User: The target is a DUF1871 domain-containing protein from Bacilli, possibly just one domain of it: MNQMDNIEMNQKCVHLLEQWDPFSYGTDSYSTETADVVAALQNIDDPTTLAKVIQRVYEYSFEQWIPFEQCVAIAYKLIAVKFEAKCII

The starting design is a 94-residue minibinder: NPLSGKEILELFSDLGKDLLRALKADPNLSPEEVRAYKQKFLEEYSEARKKLSPEDAEKLRAMRLEFRAQFGRLFQEVVARDAARGGSSFYLNQ

Co-folded model of the target and the binder:
């Protein structure tokens, strides 16, 4: 994956996570968590594995567990973006 | 003598305030460093929490959430500054 494709993938994933806003704190309340999830996404292709990471990242920051089904739902969206990027060369 | 619950809460509050002030004053702070300092701060929270009664642990949790939000805002400011200086576009706000 070249530098340009990875940057575009990361920006789309950051946007999806910001819009997700799982605690209704506003889209700008998650910038470090969003960055942590996108970093983990670089090396994770399995949505269930990514969902566990998402749940842990947000729990570590907010001391609240997001229901796992919600974490799986957003994980599938992020993995879809990652696979779209791979299909571009 | 072990620190009282009140003393632990005061030290944690001072730690968060002093750290954020120093980081905001650093003209060369990177987005990655903000994430790293947030991580260290949350580790200090975890250690402090173990020493507290349930009542005091709840007060500490409220402080943690407030400081965590301040780290998030600092991260956004640092990303914007880094982009304006021609730095990495990895975390662009647009």
């Amino acid at each position: 994956m070249n530098q340009m494709d990875n940057i575009e993938m990361n920006q789309k994933c950051v946007h999806l996570l910001e819009q997700w806003d799982p605690f209704s704190y506003g889209t700008d309340s998650y910038s470090t968590e969003t960055a942590d999830v996108v970093a983990a996404l670089q090396n994770i292709d399995d949505p269930t594995t990514l969902a566990k990471v998402i749940q842990r990242v947000y729990e570590y920051s907010f001391e609240q567990w997001i229901p796992f089904e919600q974490c799986v739902a957003i994980a599938y969206k992020l993995i879809a973006v990652k696979f779209e990027a791979k299909c571009i060369i | 003598n072990p620190l009282s619950g009140k003393e632990i809460l005061e030290l944690f509050s001072d730690l968060g305030k002093d750290l954020l002030r120093a980081l905001k004053a650093d003209p060369n702070l990177s987005p990655e460093e903000v994430r790293a300092y947030k991580q260290k701060f949350l580790e200090e929270y975890s250690e402090a929490r173990k020493k507290l009664s349930p009542e005091d642990a709840e007060k500490l949790r409220a402080m943690r959430l407030e400081f965590r939000a301040q780290f998030g805002r600092l991260f956004q400011e640092v990303v914007a500054r880094d982009a304006a200086r021609g730095g990495s576009s990895f975390y662009l706000n647009q």

What is the site like?

Advisor: It spans target helices and loops, mixing acidic residues such as Asp28, Glu33 and Glu63 with small ones such as Ser31 and Ala35 and the aromatic Tyr60 and Phe62. All structures and binding effects here are computed predictions, not experimental findings.

User: Each design modifies the parent, the best binder so far. The starting binder has no reliable pose, so its contacts are unknown. Does p.Phe75Ala, in helix 3, make it bind more firmly?

Advisor: No, less firmly, by prediction. The pose stays uncertain, so contacts cannot explain the loss.

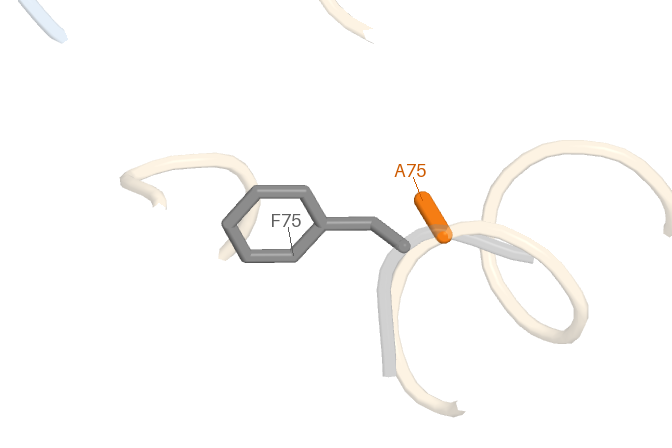
Binder p.Phe75Ala, with the parent overlaid on the new pose, old side chain gray and new orange; target residues, otherwise blue, are too distant to appear. Only one of the repeated predictions is pictured each time, with dashes for its possible hydrogen bonds; the text follows the consensus of the predictions, so the two can differ.

User: Say whether p.Arg61Gln, p.Arg68Glu and p.Gln76Asn, in the same helix, together hurt or help.

Advisor: They hurt predicted binding. Again no dependable pose emerges. Removing two positive charges and adding a negative one may suit this acidic site poorly.

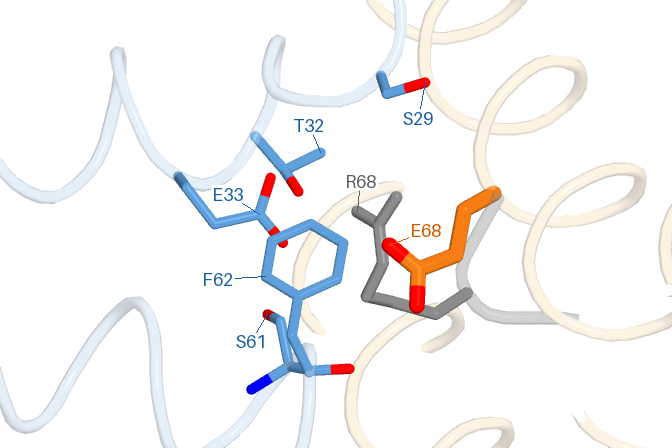
Binder p.Arg68Glu with target Ser29, Glu33 and Phe62.

User: Is combining p.Leu42Phe in helix 2 with p.Arg68His and p.Gln76Lys likely to be harmful?

Advisor: No, it is predicted to be beneficial, and this design becomes the parent. A credible pose appears: His68 hydrogen-bonds to target Glu33 and the Ser29 backbone and rests against Phe62. Binder Lys76 forms salt bridges with target Glu18 and Asp28 and touches Ser31. Binder Phe42 makes no consistent contact. No single substitution can take the credit.

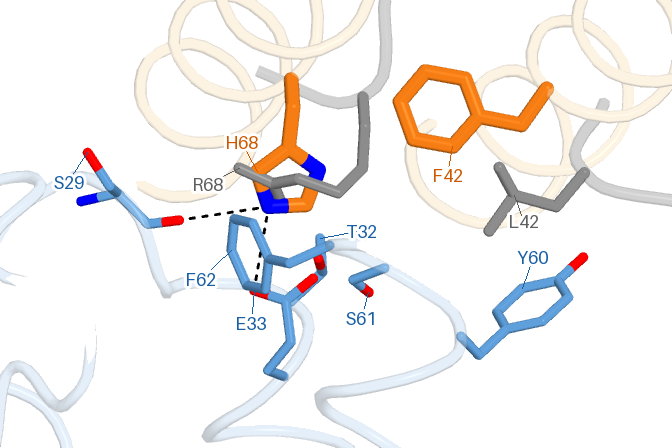
Binder p.Arg68His and p.Leu42Phe with target Ser29, Glu33, Tyr60 and Phe62.

User: Binder Phe75 now lies against target Ser31, Thr32 and Ala35. Verdict on p.Phe75Leu?

Advisor: Detrimental, as modelled. The pose becomes uncertain, perhaps because leucine cannot cover this patch as the broad ring does.

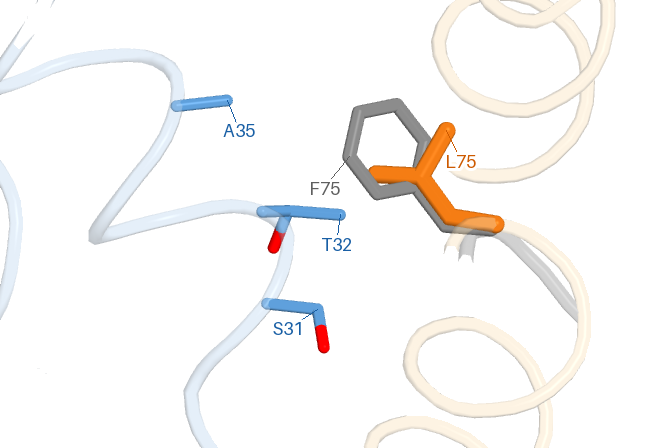
Binder p.Phe75Leu with target Ser31, Thr32 and Ala35.

User: Binder Phe90, in helix 4, touches target Ala35 and Ala39, adjoining that patch. Do p.Phe75Gln and p.Phe90Asp together tighten binding?

Advisor: No, predicted binding is far weaker, with no reliable pose. Polar replacements probably sacrifice hydrophobic packing, though their separate effects are unknown.

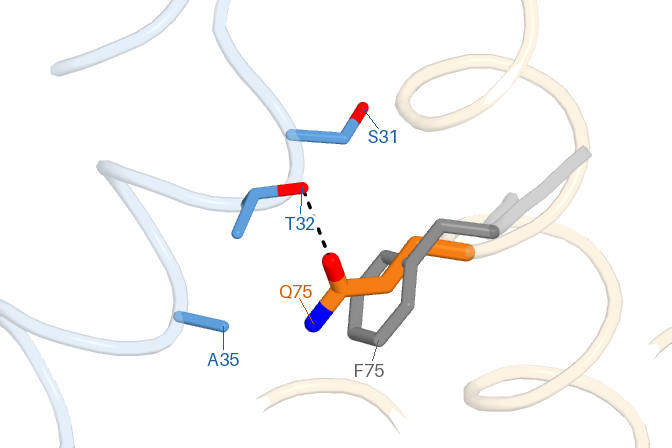
Binder p.Phe75Gln with target Ser31, Thr32 and Ala35.

User: Binder Tyr45, in helix 2, lies against target Glu63 and hydrogen-bonds to it. Say whether p.Tyr45Val hurts or helps.

Advisor: It hurts in the prediction, leaving the pose unresolved. Valine presumably lacks both the reach and the hydroxyl for that contact.

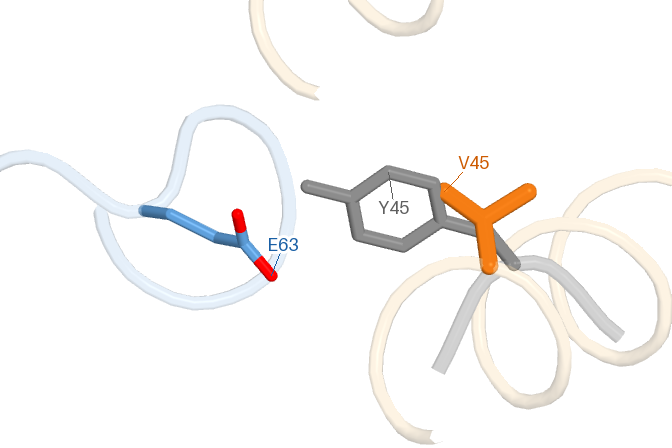
Binder p.Tyr45Val with target Glu63.

User: Near the binder's end, Tyr91 touches target Val14 and Ala35 and hydrogen-bonds to Asn10 and the Ser31 backbone. Binder Gln94 grazes target Ile7. Are p.Tyr91Val and p.Gln94Met likely to be harmful together?

Advisor: No, they are predicted to be neutral, so the parent stays. Val91 keeps its backbone bond to target Asn10 and its contact with Ala35. Binder Met94 meets target Ala35, Val38, Ala39 and Gln42, and its backbone bonds to Asn6. Gains and losses may cancel.

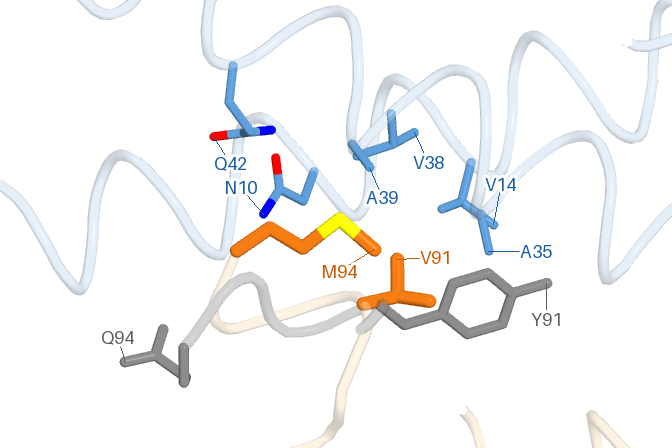
Binder p.Gln94Met and p.Tyr91Val, parent overlaid on the new pose, with target Asn10, Ala35, Val38 and Gln42.

User: Binder Gly72, in helix 3, makes a backbone hydrogen bond to target Ser31. Verdict on p.Gly72Ser?

Advisor: Strongly beneficial, as computed, making this the parent. Serine keeps that bond and adds others to target Ser31 and the backbones of Asp28, Tyr30 and Ser31, while touching Ser29. Its small hydroxyl seems to fit the polar groups where this target loop enters a helix.

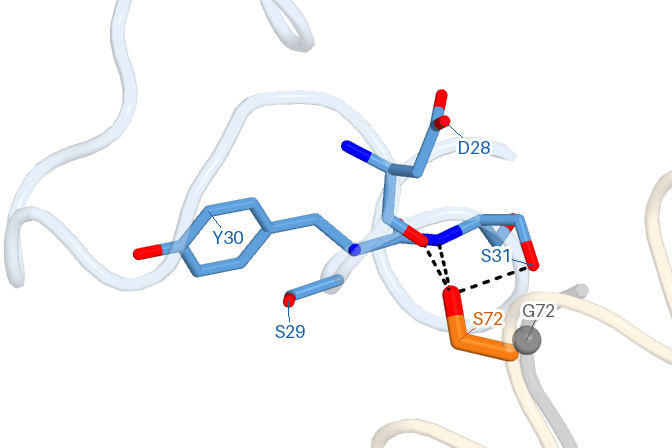
Binder p.Gly72Ser with target Asp28, Ser29, Tyr30 and Ser31.

User: Binder Leu92, in helix 4, only brushes target Ile7, Asn10 and Gln11. Is the target held more firmly with p.Leu92Gln?

Advisor: No, about as firmly, by prediction, and the parent stays. Gln92 settles against target Ile7; this peripheral position probably contributes little.

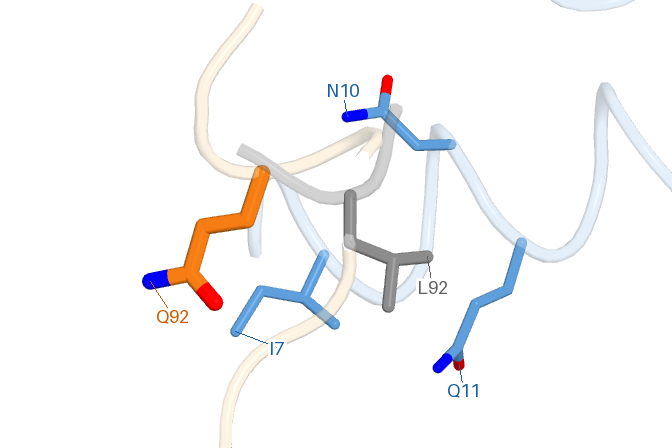
Binder p.Leu92Gln with target Ile7, Asn10 and Gln11.

User: Binder Tyr45 still engages target Glu63. Say whether p.Tyr45Glu hurts or helps.

Advisor: It hurts modelled binding. Glu45 puts a negative charge beside target Glu63, so repulsion probably compounds the loss of tyrosine's contacts.

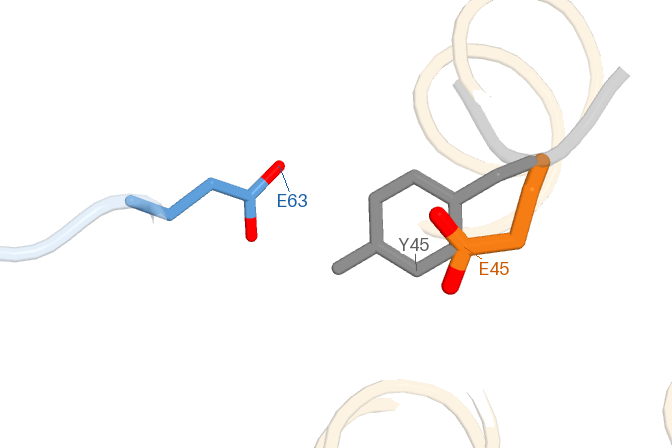
Binder p.Tyr45Glu with target Glu63.

User: Is the opposite charge there, p.Tyr45Lys, likely to be harmful?

Advisor: Yes, it is predicted to be very harmful. Lys45 finds no lasting contact, and binder Arg61 loses its bonds to target Phe62 and Glu63. Complementary charge apparently cannot replace tyrosine's shape and hydroxyl.

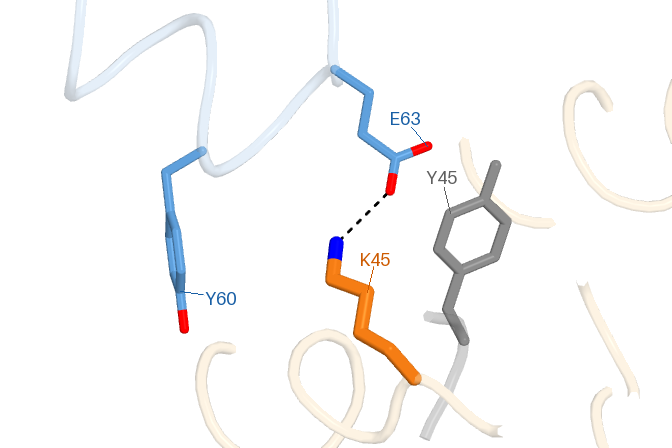
Binder p.Tyr45Lys, parent overlaid on the new pose, with target Tyr60 and Glu63.

User: Binder Leu65, in helix 3, nestles against target Tyr25 and Phe62. Verdict on p.Leu65Phe?

Advisor: Detrimental, as modelled. The ring touches only target Phe62, while binder Ser72 loses two hydrogen bonds and Arg64 a salt bridge. The extra bulk may displace the helix.

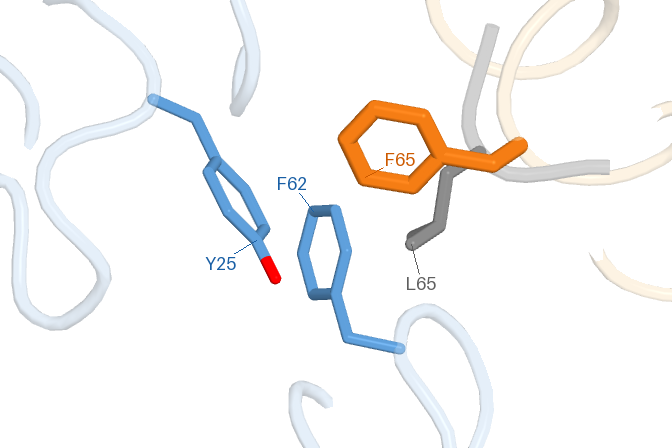
Binder p.Leu65Phe with target Tyr25 and Phe62.

User: Binder Tyr45 contacts target Glu63, binder His68 meets target Glu33 and Phe62, and binder Ser72 bonds to the target loop. Do p.Tyr45Trp, p.His68Arg and p.Ser72Pro together give a firmer hold?

Advisor: No, the predicted hold is far weaker. Arg68 forms a salt bridge with target Glu33, but binder Trp45 has no stable contact and Pro72 keeps only the backbone hydrogen bond and some packing. Proline lacks the hydroxyl and may strain the helix, although the blame cannot be apportioned.

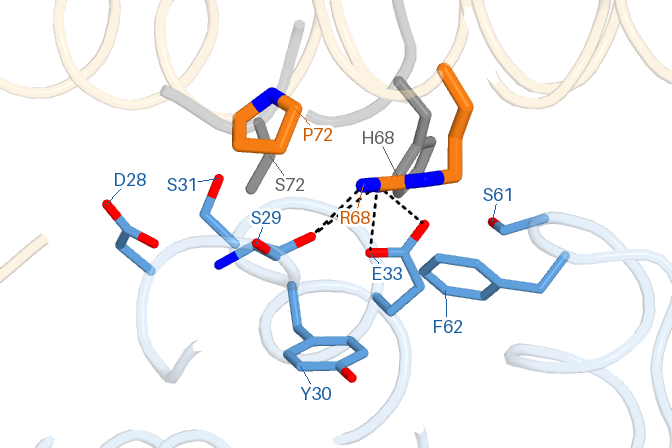
Binder p.Ser72Pro and p.His68Arg with target Ser29, Ser31, Glu33 and Phe62.

User: Binder Lys38, in helix 2, hydrogen-bonds to target Thr32 and pairs with Glu33. Binder Val78, in helix 3, has no regular partner. Say whether p.Lys38Asn with p.Val78Ala hurts or helps.

Advisor: The pair helps predicted binding and is carried into the parent. Asn38 only grazes target Thr32, and binder Ala78 stays off the interface. The contacts do not explain the gain.

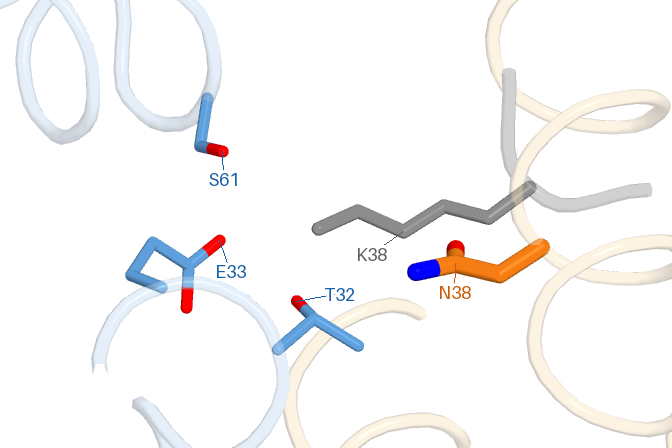
Binder p.Lys38Asn with target Thr32, Glu33 and Ser61.

User: Binder Arg35, in helix 2, leans on target Thr32 and forms a salt bridge with Asp36. Is p.Arg35Ser likely to be harmful?

Advisor: Yes, harm is expected. Both contacts disappear, presumably because serine is short and uncharged.

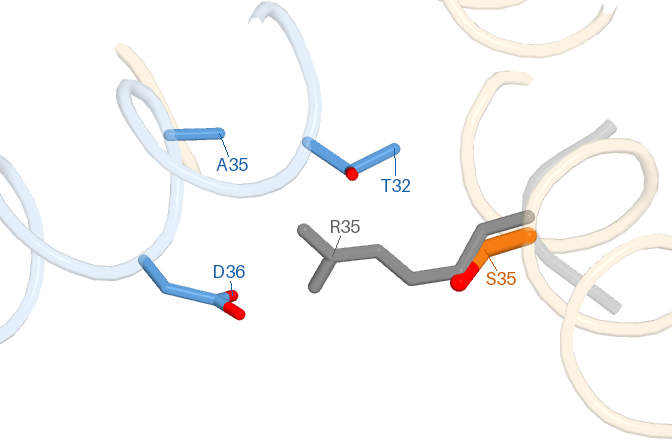
Binder p.Arg35Ser with target Thr32, Ala35 and Asp36.

User: Binder Gln39 skims target Tyr60, and binder Ala69 skims target Asp28 and Ser29. Verdict on p.Gln39Arg with p.Ala69Leu?

Advisor: Neutral, as computed, so neither is kept. Arg39 finds no steady partner. Leu69 reaches target Tyr25, but binder Ser72 loses three hydrogen bonds, possibly offsetting the new packing.

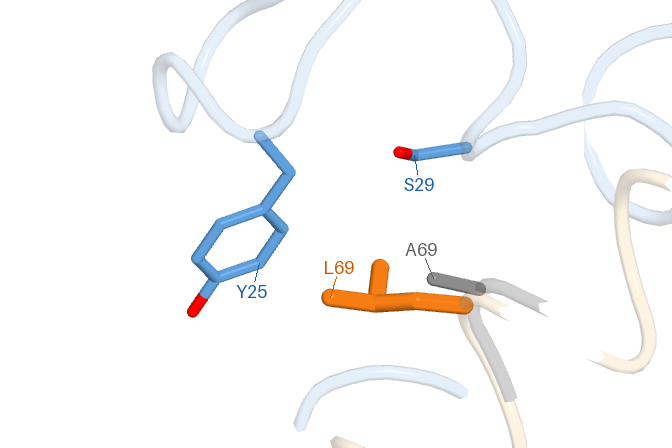
Binder p.Ala69Leu with target Tyr25 and Ser29.

User: In binder helix 2, Glu43 has no consistent contact, while Phe42 rests on target Tyr60 and binder Gln39 brushes it. Do p.Gln39Arg, p.Phe42Leu and p.Glu43Asp together strengthen binding?

Advisor: No, they are predicted to weaken it. Leu42 still meets target Tyr60, and the other two make no lasting contact, leaving the cause unclear.

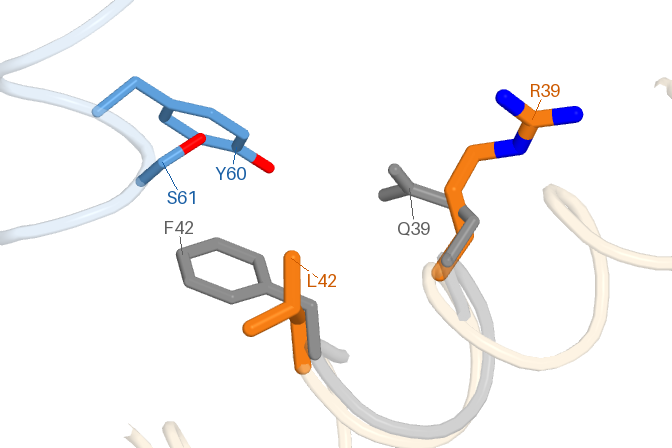
Binder p.Phe42Leu and p.Gln39Arg with target Tyr60 and Ser61.

User: Which design is best overall?

Advisor: The one carrying p.Lys38Asn, p.Leu42Phe, p.Arg68His, p.Gly72Ser, p.Gln76Lys and p.Val78Ala. It has a confidently modelled interface and far better predicted binding than the start: NPLSGKEILELFSDLGKDLLRALKADPNLSPEEVRAYNQKFFEEYSEARKKLSPEDAEKLRAMRLEFHAQFSRLFKEAVARDAARGGSSFYLNQ

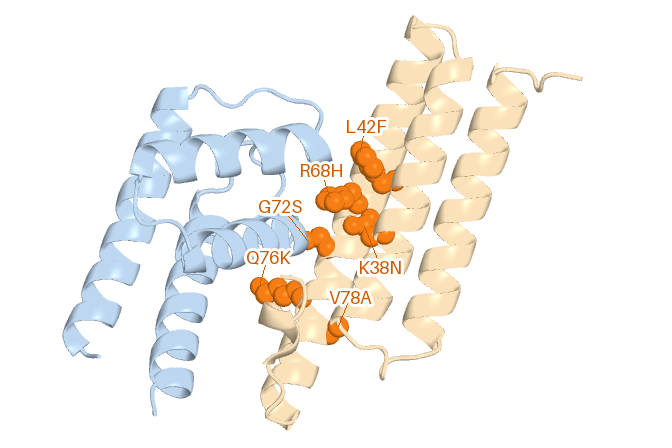
The final complex, target pale blue and binder pale orange, with side chains that differ from the start as orange spheres.

User: What does this target want from a binder?

Advisor: Along binder helix 3, the predictions favor serine at 72, the clearest single gain, bonding to the target backbone from Asp28 to Ser31. They also favor phenylalanine at 75 over target Thr32 and Ala35, and leucine at 65 against target Phe62. Binder His68 and Lys76 meet target acids, though they arrive together with Phe42 and their individual worth is uncertain.

In binder helix 2, they favor arginine at 35 for target Asp36 and tyrosine at 45 for target Glu63, which binder Arg49, Arg61 and Arg64 also surround. The substitutions tried at binder positions 91, 92 and 94 matter little.

They argue against shrinking binder Phe75 or Arg35, enlarging Leu65, replacing Tyr45 even with a positive charge, or disturbing the hydrogen bonds of Ser72.